Editing an antibody Fv against the replication protein A 14 kDa subunit

The target was the 14 kDa subunit of replication protein A from stony corals (Scleractinia), part of a complex that binds single-stranded DNA.

Target sequence: MEAPRVNASMLTQYSGKTVCLVGNVTEISSNGAELKLMACDHKVVKVTLDVPLDEKLQGAVEVIGRVENNCSLSGHRIIPYSNDFDLDAYSQAVSLAADFPEIFGSTQLNGFGH

Starting antibody Fv: VH: QVQLVQSGAEVKKPGSSVKVSCKASGGSFSSYAIHWVRQAPGQGLEWMGIISPIYDTAYYNQRFKGRVTITADESTSTAYMELSSLRSEDTAVYYCARPRKSKIGGGDLEVWGQGTLVTVSS VL: DIVMTQTPLSLSVTPGQPASISCRSSQSMDEVYAKLNFHWYLQKPGQSPQLLIYELSNRLSGVPDRFSGSGSGTDFTLKISRVEAEDVGVYYCMQRYERSFTFGQGTKLEIK

Folding the sequences together gives this model.
Amino acid sequence: MEAPRVNASMLTQYSGKTVCLVGNVTEISSNGAELKLMACDHKVVKVTLDVPLDEKLQGAVEVIGRVENNCSLSGHRIIPYSNDFDLDAYSQAVSLAADFPEIFGSTQLNGFGH
Amino acid sequence: QVQLVQSGAEVKKPGSSVKVSCKASGGSFSSYAIHWVRQAPGQGLEWMGIISPIYDTAYYNQRFKGRVTITADESTSTAYMELSSLRSEDTAVYYCARPRKSKIGGGDLEVWGQGTLVTVSS
Amino acid sequence: DIVMTQTPLSLSVTPGQPASISCRSSQSMDEVYAKLNFHWYLQKPGQSPQLLIYELSNRLSGVPDRFSGSGSGTDFTLKISRVEAEDVGVYYCMQRYERSFTFGQGTKLEIK
Repeated sequence: MEAPRVNASMLTQYSGKTVCLVGNVTEISSNGAELKLMACDHKVVKVTLDVPLDEKLQGAVEVIGRVENNCSLSGHRIIPYSNDFDLDAYSQAVSLAADFPEIFGSTQLNGFGH
Repeated sequence: QVQLVQSGAEVKKPGSSVKVSCKASGGSFSSYAIHWVRQAPGQGLEWMGIISPIYDTAYYNQRFKGRVTITADESTSTAYMELSSLRSEDTAVYYCARPRKSKIGGGDLEVWGQGTLVTVSS
Repeated sequence: DIVMTQTPLSLSVTPGQPASISCRSSQSMDEVYAKLNFHWYLQKPGQSPQLLIYELSNRLSGVPDRFSGSGSGTDFTLKISRVEAEDVGVYYCMQRYERSFTFGQGTKLEIK
């Protein structure tokens, strides 16, 4: 089973569910247990971690996590993307897939950031 | 090849403290969380805690009630576990372990140290 | 803390026969979370524990394909399709929930 790929504006639909959110890391707490992502749709999402990160992160990352009631994520896995990842292109693809699901399908985006 | 090499066996008296070391070689120390797990003789595995060396942040199993302290020294690629106020029930083999490549210190502990026997007796 | 309950606690198997080990979590979780945080370990006699299956069903490199993991909800199973002499040892399930990392009690596998 795969986590659906979402923008930050979609998180209210997924409370209690595990999703995949891509964004740029804007802050990491001093203890490595919280971070903030600037999502593709330019909204900031707080990601909380039950155990601390095991490396420093910057740039675009993919977070797989459970959506909490306050629309933060409880992160389970983080995958950093390459420095040349085109976040704007990804954002457009996610928006198109949401608007035209029969043509693009959300699963066609799973390989986009790789 | 990544290895975790632990300090040697220790014999301790009740009420004292023990500090076990875990030296990483063959890979980047700061790219991995380090877990500590113990096993009393004839018993199962018990998780003690985790440290992220790069954020210098440790979390503990509450069953130890503040008796455990986990630290790391990036310059020597070594993690340490100190258990204080030792009791005979703390006699166990103490393991350090490291998860698979992950950005969050997970429970998929791929690399294990050889274990350190700590015996607590009067 | 969560409790991970293994059954059976001891298992004696004729070589070539199948074996099945069950593990039950005291904590209900969503399916993706449960999968990502459930693992199986083997501790062979006199050795450190070794990761066998990670994230419910993925065999670690070098683990024979006669081992398989499955489960859903709170119920998880490790199967060995044909037990071999090298499979003796104690099997542990383990699941993370939040900051809790909990091992099952262990299942000792022996050859008849």

The site combined an acidic loop stretch from Asp50 to Leu57, a strand from His76 to Pro80, and a patch around Met1 and Thr18. Target residues carry no prefix, while H: and L: mark the antibody's heavy and light chains, each numbered sequentially. All structures and binding effects were computed, and only experiments could confirm them. Each variant was compared with the parent, the best design up to that point.

The first variant combined L:Y33T and L:E98Y. L:Tyr33 had rested against His76, and L:Glu98 against Asp50. With these edits, binding was predicted to be comparable, and the parent stayed. L:Thr33 hydrogen-bonded to Thr18 and His76, and L:Tyr98 still met Asp50. The added bonds may only have repaid the cost of displacing water.

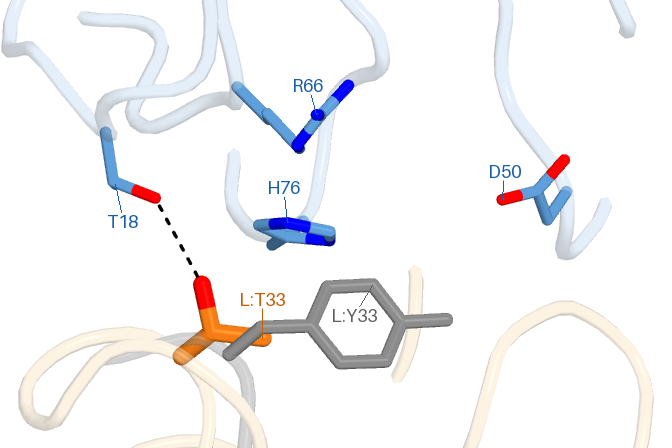
L:Y33T is shown with the old side chain gray, the new one orange, and target residues including Thr18 and His76 blue. Dashes in these pictures mark polar contacts in a single prediction; a bond that most other predictions lack is treated as absent in the text.

Next came H:S102K and L:R99Y. H:Ser102 had grazed Asp54, while L:Arg99 had lain against Asp50 and hydrogen-bonded to its backbone. The mutant's predicted binding was greatly diminished. No reliable complex emerged, so losing the arginine beside an acidic residue was only a possible cause.

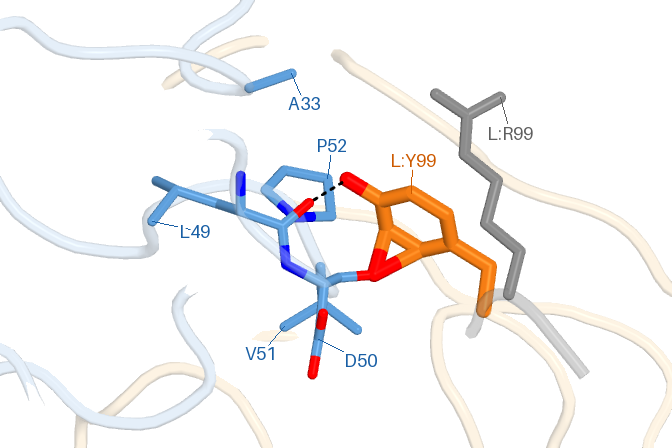
L:R99Y is shown near Asp50, Val51 and Pro52.

H:I50W and H:S52Y enlarged two CDR-H2 residues. H:Ile50 had touched Val51, and H:Ser52 had touched Pro52 while hydrogen-bonding to the Leu53 backbone. The computed outcome was a strongly destabilized complex with no dependable pose. Positions so close to the target loop probably lacked room for two aromatic side chains.

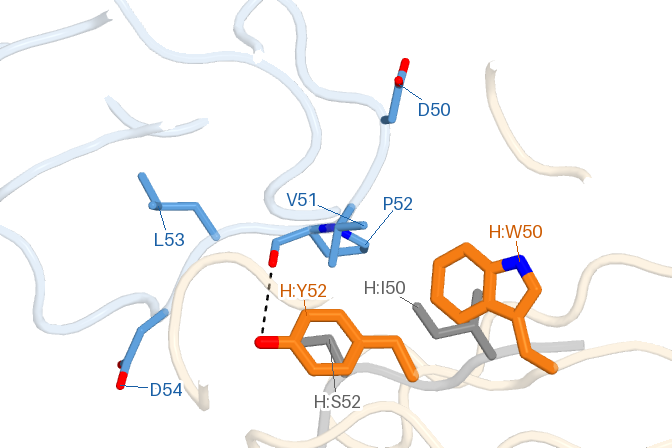
H:I50W and H:S52Y are shown along the target loop from Asp50 to Asp54.

L:E31P and L:V32I changed neighbors in CDR-L1. Both old residues had contacted Met1, and L:Val32 also Thr18. In the model, the pair seemed to enhance affinity, and this variant became the parent. L:Pro31 made no lasting contact, L:Ile32 additionally reached Ala3, and H:Lys101 gained a salt bridge to Glu55. Isoleucine may have filled the patch better, or proline may have stiffened the loop.

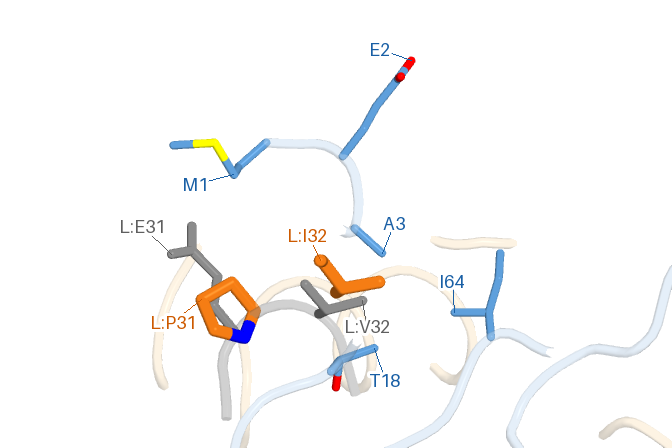
L:E31P and L:V32I are shown with Met1, Ala3 and Thr18.

H:Y59S was then paired with H:K103D. H:Tyr59 had covered Val51 and Pro52. H:Lys103 had formed a backbone hydrogen bond with Asp54 and a salt bridge with Glu55, while lying against Leu57, Ile78 and Pro80. This set was predicted to underperform the parent by a wide margin, and its placement was uncertain. Aspartate probably repelled the acidic loop, while serine offered little packing surface.

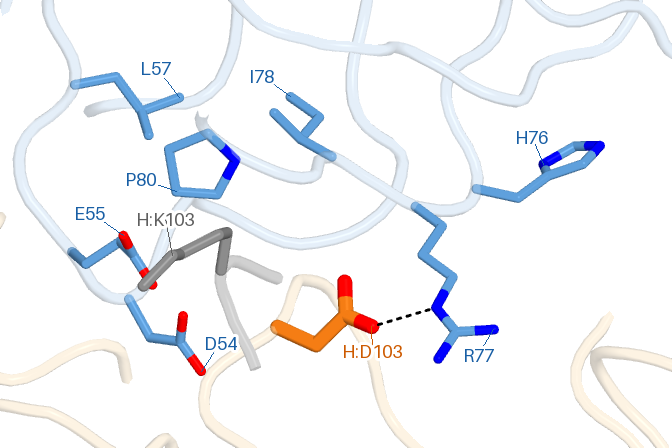
H:K103D is shown among Asp54, Glu55, Leu57, Ile78 and Pro80.

In CDR-L3, L:R99P and L:F101W replaced the arginine bonded to the Asp50 backbone and the phenylalanine resting on Val51. With both edits, binding was expected to be poorer. L:Pro99 lost steady contact, L:Trp101 only brushed Val51, and L:Glu98 sat near the like-charged Asp50. H:Lys103 also lost its bonds to Asp54 and Glu55. Proline's inability to donate a hydrogen bond plausibly contributed.

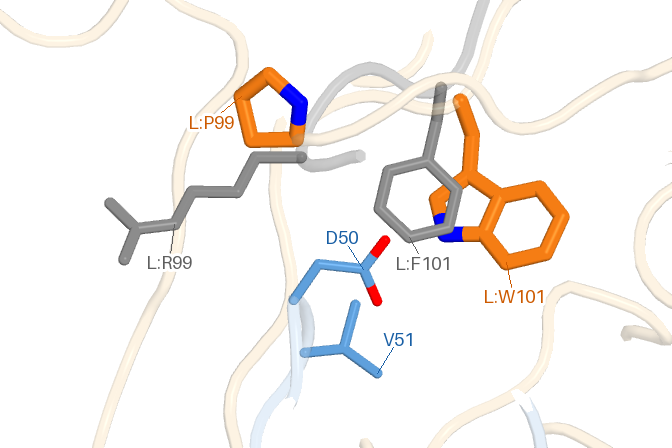
L:R99P and L:F101W are shown beside Asp50 and Val51.

Another variant joined H:Y59S to L:R96W. H:Tyr59 had lain over Val51 and Pro52, and L:Arg96 had formed a salt bridge with Asp50. Modelled binding of this mutant was sharply diminished. L:Trp96 leaned on Asp50 and Val51, but H:Ser59 scarcely reached the target, and the H:Lys101 salt bridge disappeared. Both variants carrying H:Ser59 had fared badly, suggesting, without isolating the edit, that serine was too small.

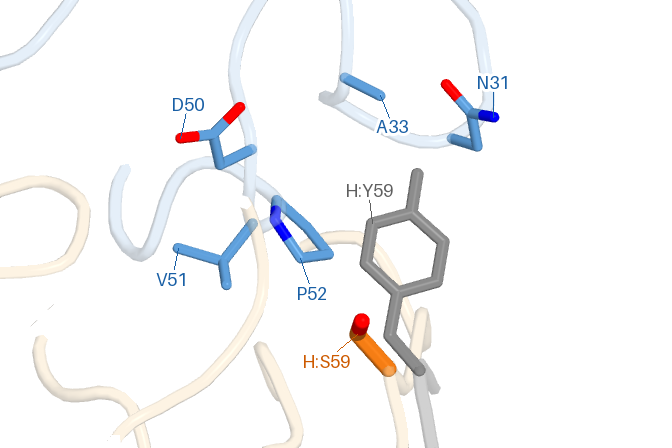
H:Y59S is shown with Asp50, Val51 and Pro52.

H:S30R and L:D30N followed. H:Ser30 had skimmed Asp54, and L:Asp30 had hydrogen-bonded to Thr18. The predicted outcome was a much less stable complex, with no trustworthy pose. Asparagine may have been a weaker partner for Thr18, but the old contacts did not explain so large a loss.

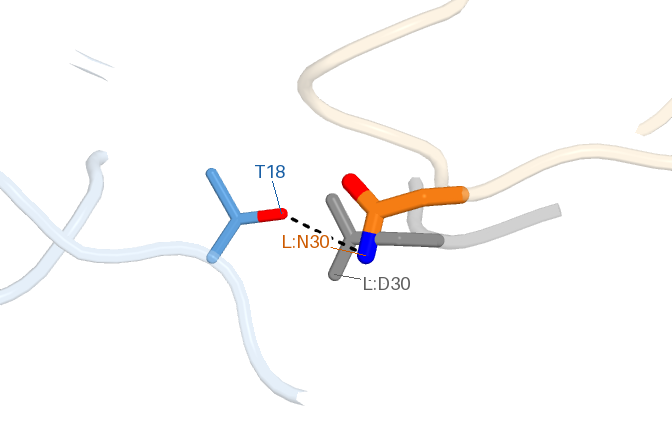
L:D30N is shown next to Thr18.

H:T57E came with L:R96L. H:Thr57 had touched Asn31 and Pro52 and hydrogen-bonded to the Asn31 backbone, while L:Arg96 had paired with Asp50. The edits seemed to leave predicted affinity intact and were not kept. H:Glu57 retained the packing without the bond, L:Leu96 hardly met Asp50, and H:Lys103 lost its backbone bond to Asp54. The contacts did not reveal why these losses were tolerated.

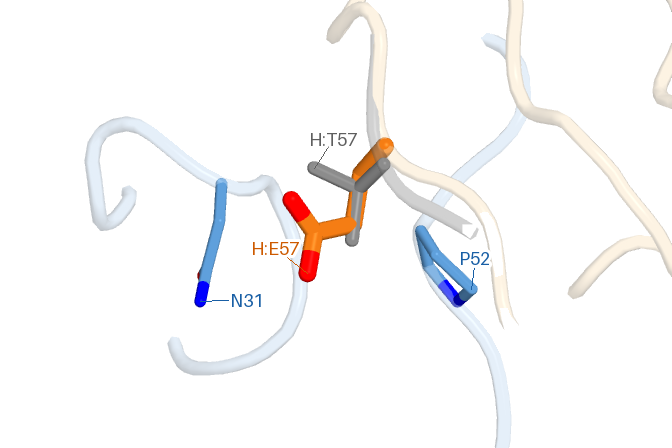
H:T57E is shown beside Asn31 and Pro52.

L:I32F and L:R96M replaced the isoleucine on Met1, Ala3 and Thr18 and the arginine paired with Asp50. This set underperformed the parent in the predictions. L:Phe32 added contact with Glu2, and L:Met96 touched Asp50 without a salt bridge. Since the previous variant had tolerated losing that bridge, an awkward fit of the ring was a plausible cause.

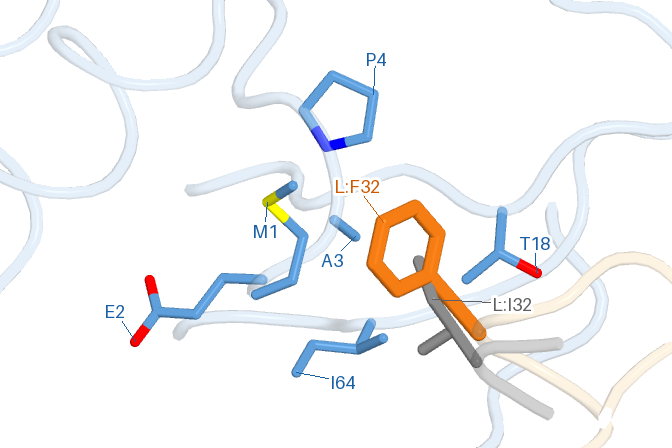
L:I32F is shown with Met1, Glu2, Ala3 and Thr18.

H:I104M was combined with the reversion L:I32V. H:Ile104 had nestled against Leu49, Arg77 and Ile78, and L:Ile32 against Met1, Ala3 and Thr18. With these edits, binding was predicted to be far poorer. H:Met104 additionally reached Val51 and His76, whereas L:Val32 lost Met1. That loss, or the cost of ordering a flexible methionine, may have outweighed the extra packing.

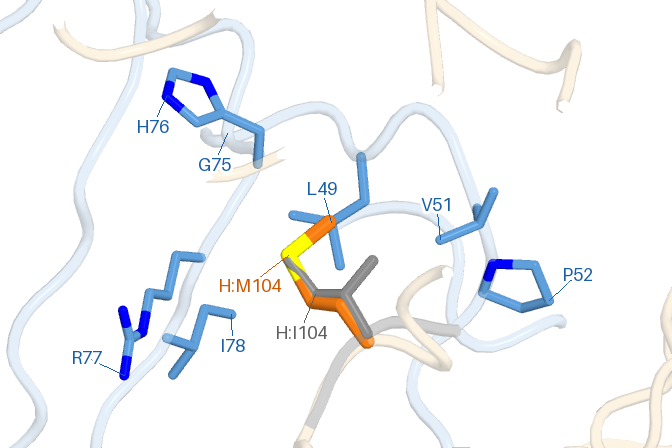
H:I104M is shown among Leu49, Val51, His76, Arg77 and Ile78.

H:Y59R and H:I104W replaced the tyrosine on Val51 and Pro52 and the isoleucine on Leu49, Arg77 and Ile78. The mutant's computed binding was preserved, and the parent remained. H:Trp104 packed more widely and hydrogen-bonded to the backbones of Val51, Pro52 and Ile78. However, H:Arg59 made only glancing contacts, H:Lys101 lost its salt bridge, and H:Lys103 approached the like-charged Arg77. Gains and losses probably cancelled.

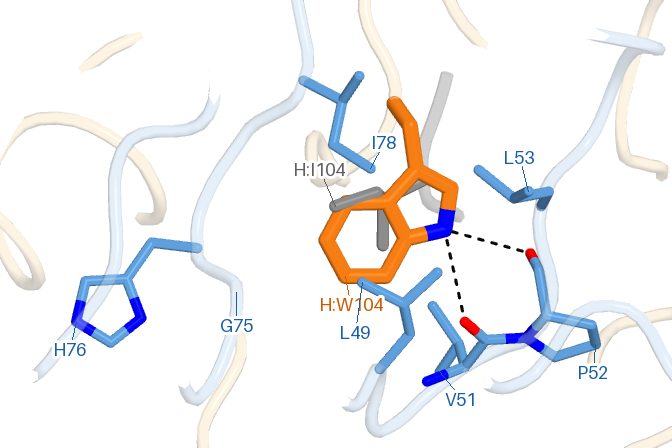
H:I104W is shown with Leu49, Val51, Pro52, Leu53 and Ile78.

H:S31T and L:I32T put a threonine in each chain. H:Ser31 had lightly touched Asp54 and Glu55, while L:Ile32 had covered Met1, Ala3 and Thr18. The modelled outcome was severe destabilization, without a credible bound arrangement. Polar threonine may have been a poor match for the methionine and alanine near L:Ile32.

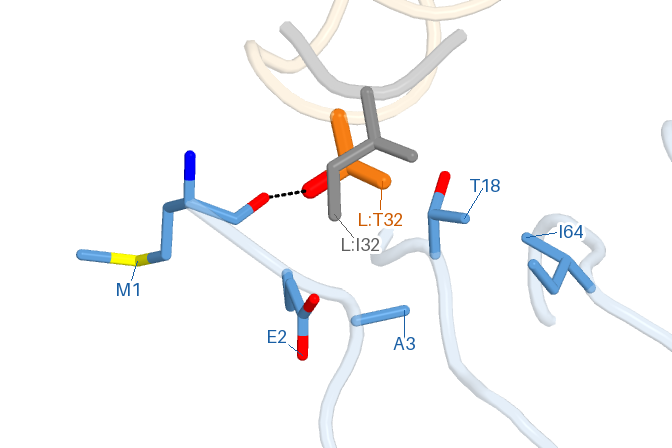
L:I32T is shown near Met1, Ala3 and Thr18.

L:D30T and L:I32S altered the aspartate bonded to Thr18 and the isoleucine against Met1, Ala3 and Thr18. They seemed to diminish predicted affinity greatly, and the antibody could not be placed reliably. Removing a charged hydrogen-bond acceptor and a hydrophobic side chain together may have loosened CDR-L1's hold.

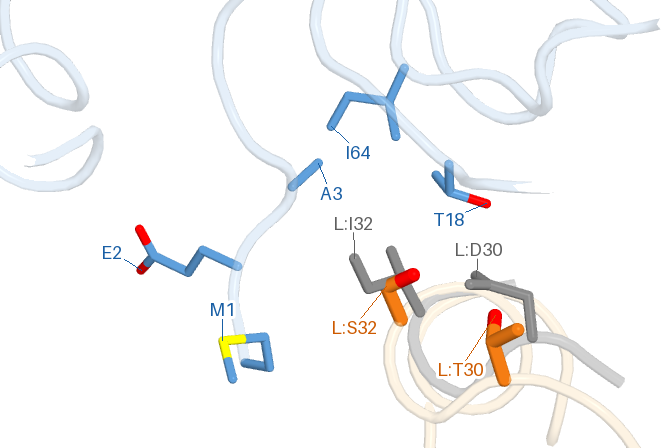
L:D30T and L:I32S are laid onto the parent's pose beside Met1, Ala3 and Thr18.

H:I54V was paired with H:K103Q. H:Ile54 had rested on Glu55 and Lys56, while H:Lys103 had bonded to Asp54 and Glu55 and touched Leu57, Ile78 and Pro80. This set was predicted to outperform the parent and was kept. H:Val54 retained both contacts. H:Gln103 preserved the packing and backbone bond, exchanging the Glu55 salt bridge for a hydrogen bond. Neutral glutamine may have been cheaper to bury than lysine, although neither edit was tested alone.

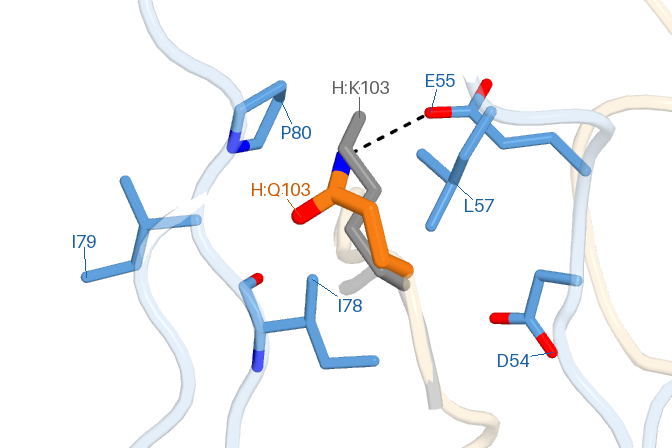
H:K103Q is shown among Asp54, Glu55, Leu57, Ile78 and Pro80.

That variant was the best overall. It carried H:I54V, H:K103Q, L:E31P and L:V32I, had a confidently modelled interface, and was predicted to bind far better than the starting antibody.

Final sequences: VH: QVQLVQSGAEVKKPGSSVKVSCKASGGSFSSYAIHWVRQAPGQGLEWMGIISPVYDTAYYNQRFKGRVTITADESTSTAYMELSSLRSEDTAVYYCARPRKSQIGGGDLEVWGQGTLVTVSS VL: DIVMTQTPLSLSVTPGQPASISCRSSQSMDPIYAKLNFHWYLQKPGQSPQLLIYELSNRLSGVPDRFSGSGSGTDFTLKISRVEAEDVGVYYCMQRYERSFTFGQGTKLEIK

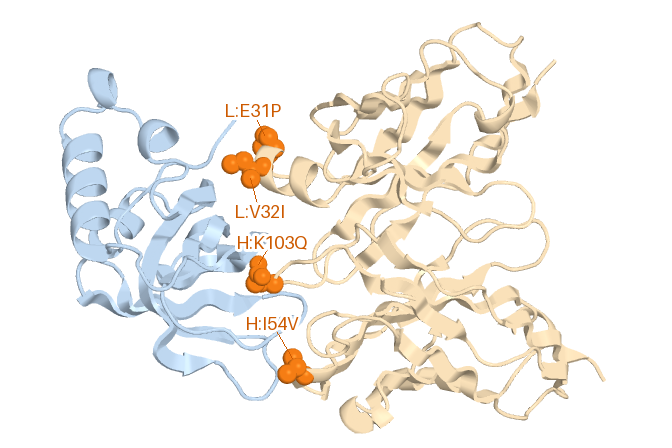
The final complex is shown with the target pale blue, the antibody pale orange and the edited side chains as orange spheres.

Because edits came in pairs, preferences at single positions remained inferences. Along the acidic loop, the predictions favored positive or neutral polar partners: H:Lys101 and H:Gln103 at Glu55, and L:Arg99 at Asp50. Around Val51 and Pro52 they favored aliphatic H:Ile50, small H:Ser52 and a large side chain such as H:Tyr59, with H:Val54 and the unedited H:Tyr55 covering Glu55 and Lys56. Hydrophobic H:Ile104 suited Leu49 and Ile78, and tryptophan was tolerated there in one pairing. Near Met1 and Thr18, the preferred combination was L:Asp30, L:Pro31 and the branched, hydrophobic L:Ile32.

The predictions disfavored variants with an acid in place of H:Gln103, serine in place of H:Tyr59, aromatics replacing both H:Ile50 and H:Ser52, loss of L:Arg99, or smaller, polar or aromatic replacements for L:Ile32. They favored modest changes that kept the core of the interface intact, and extra contacts alone did not reliably improve predicted binding.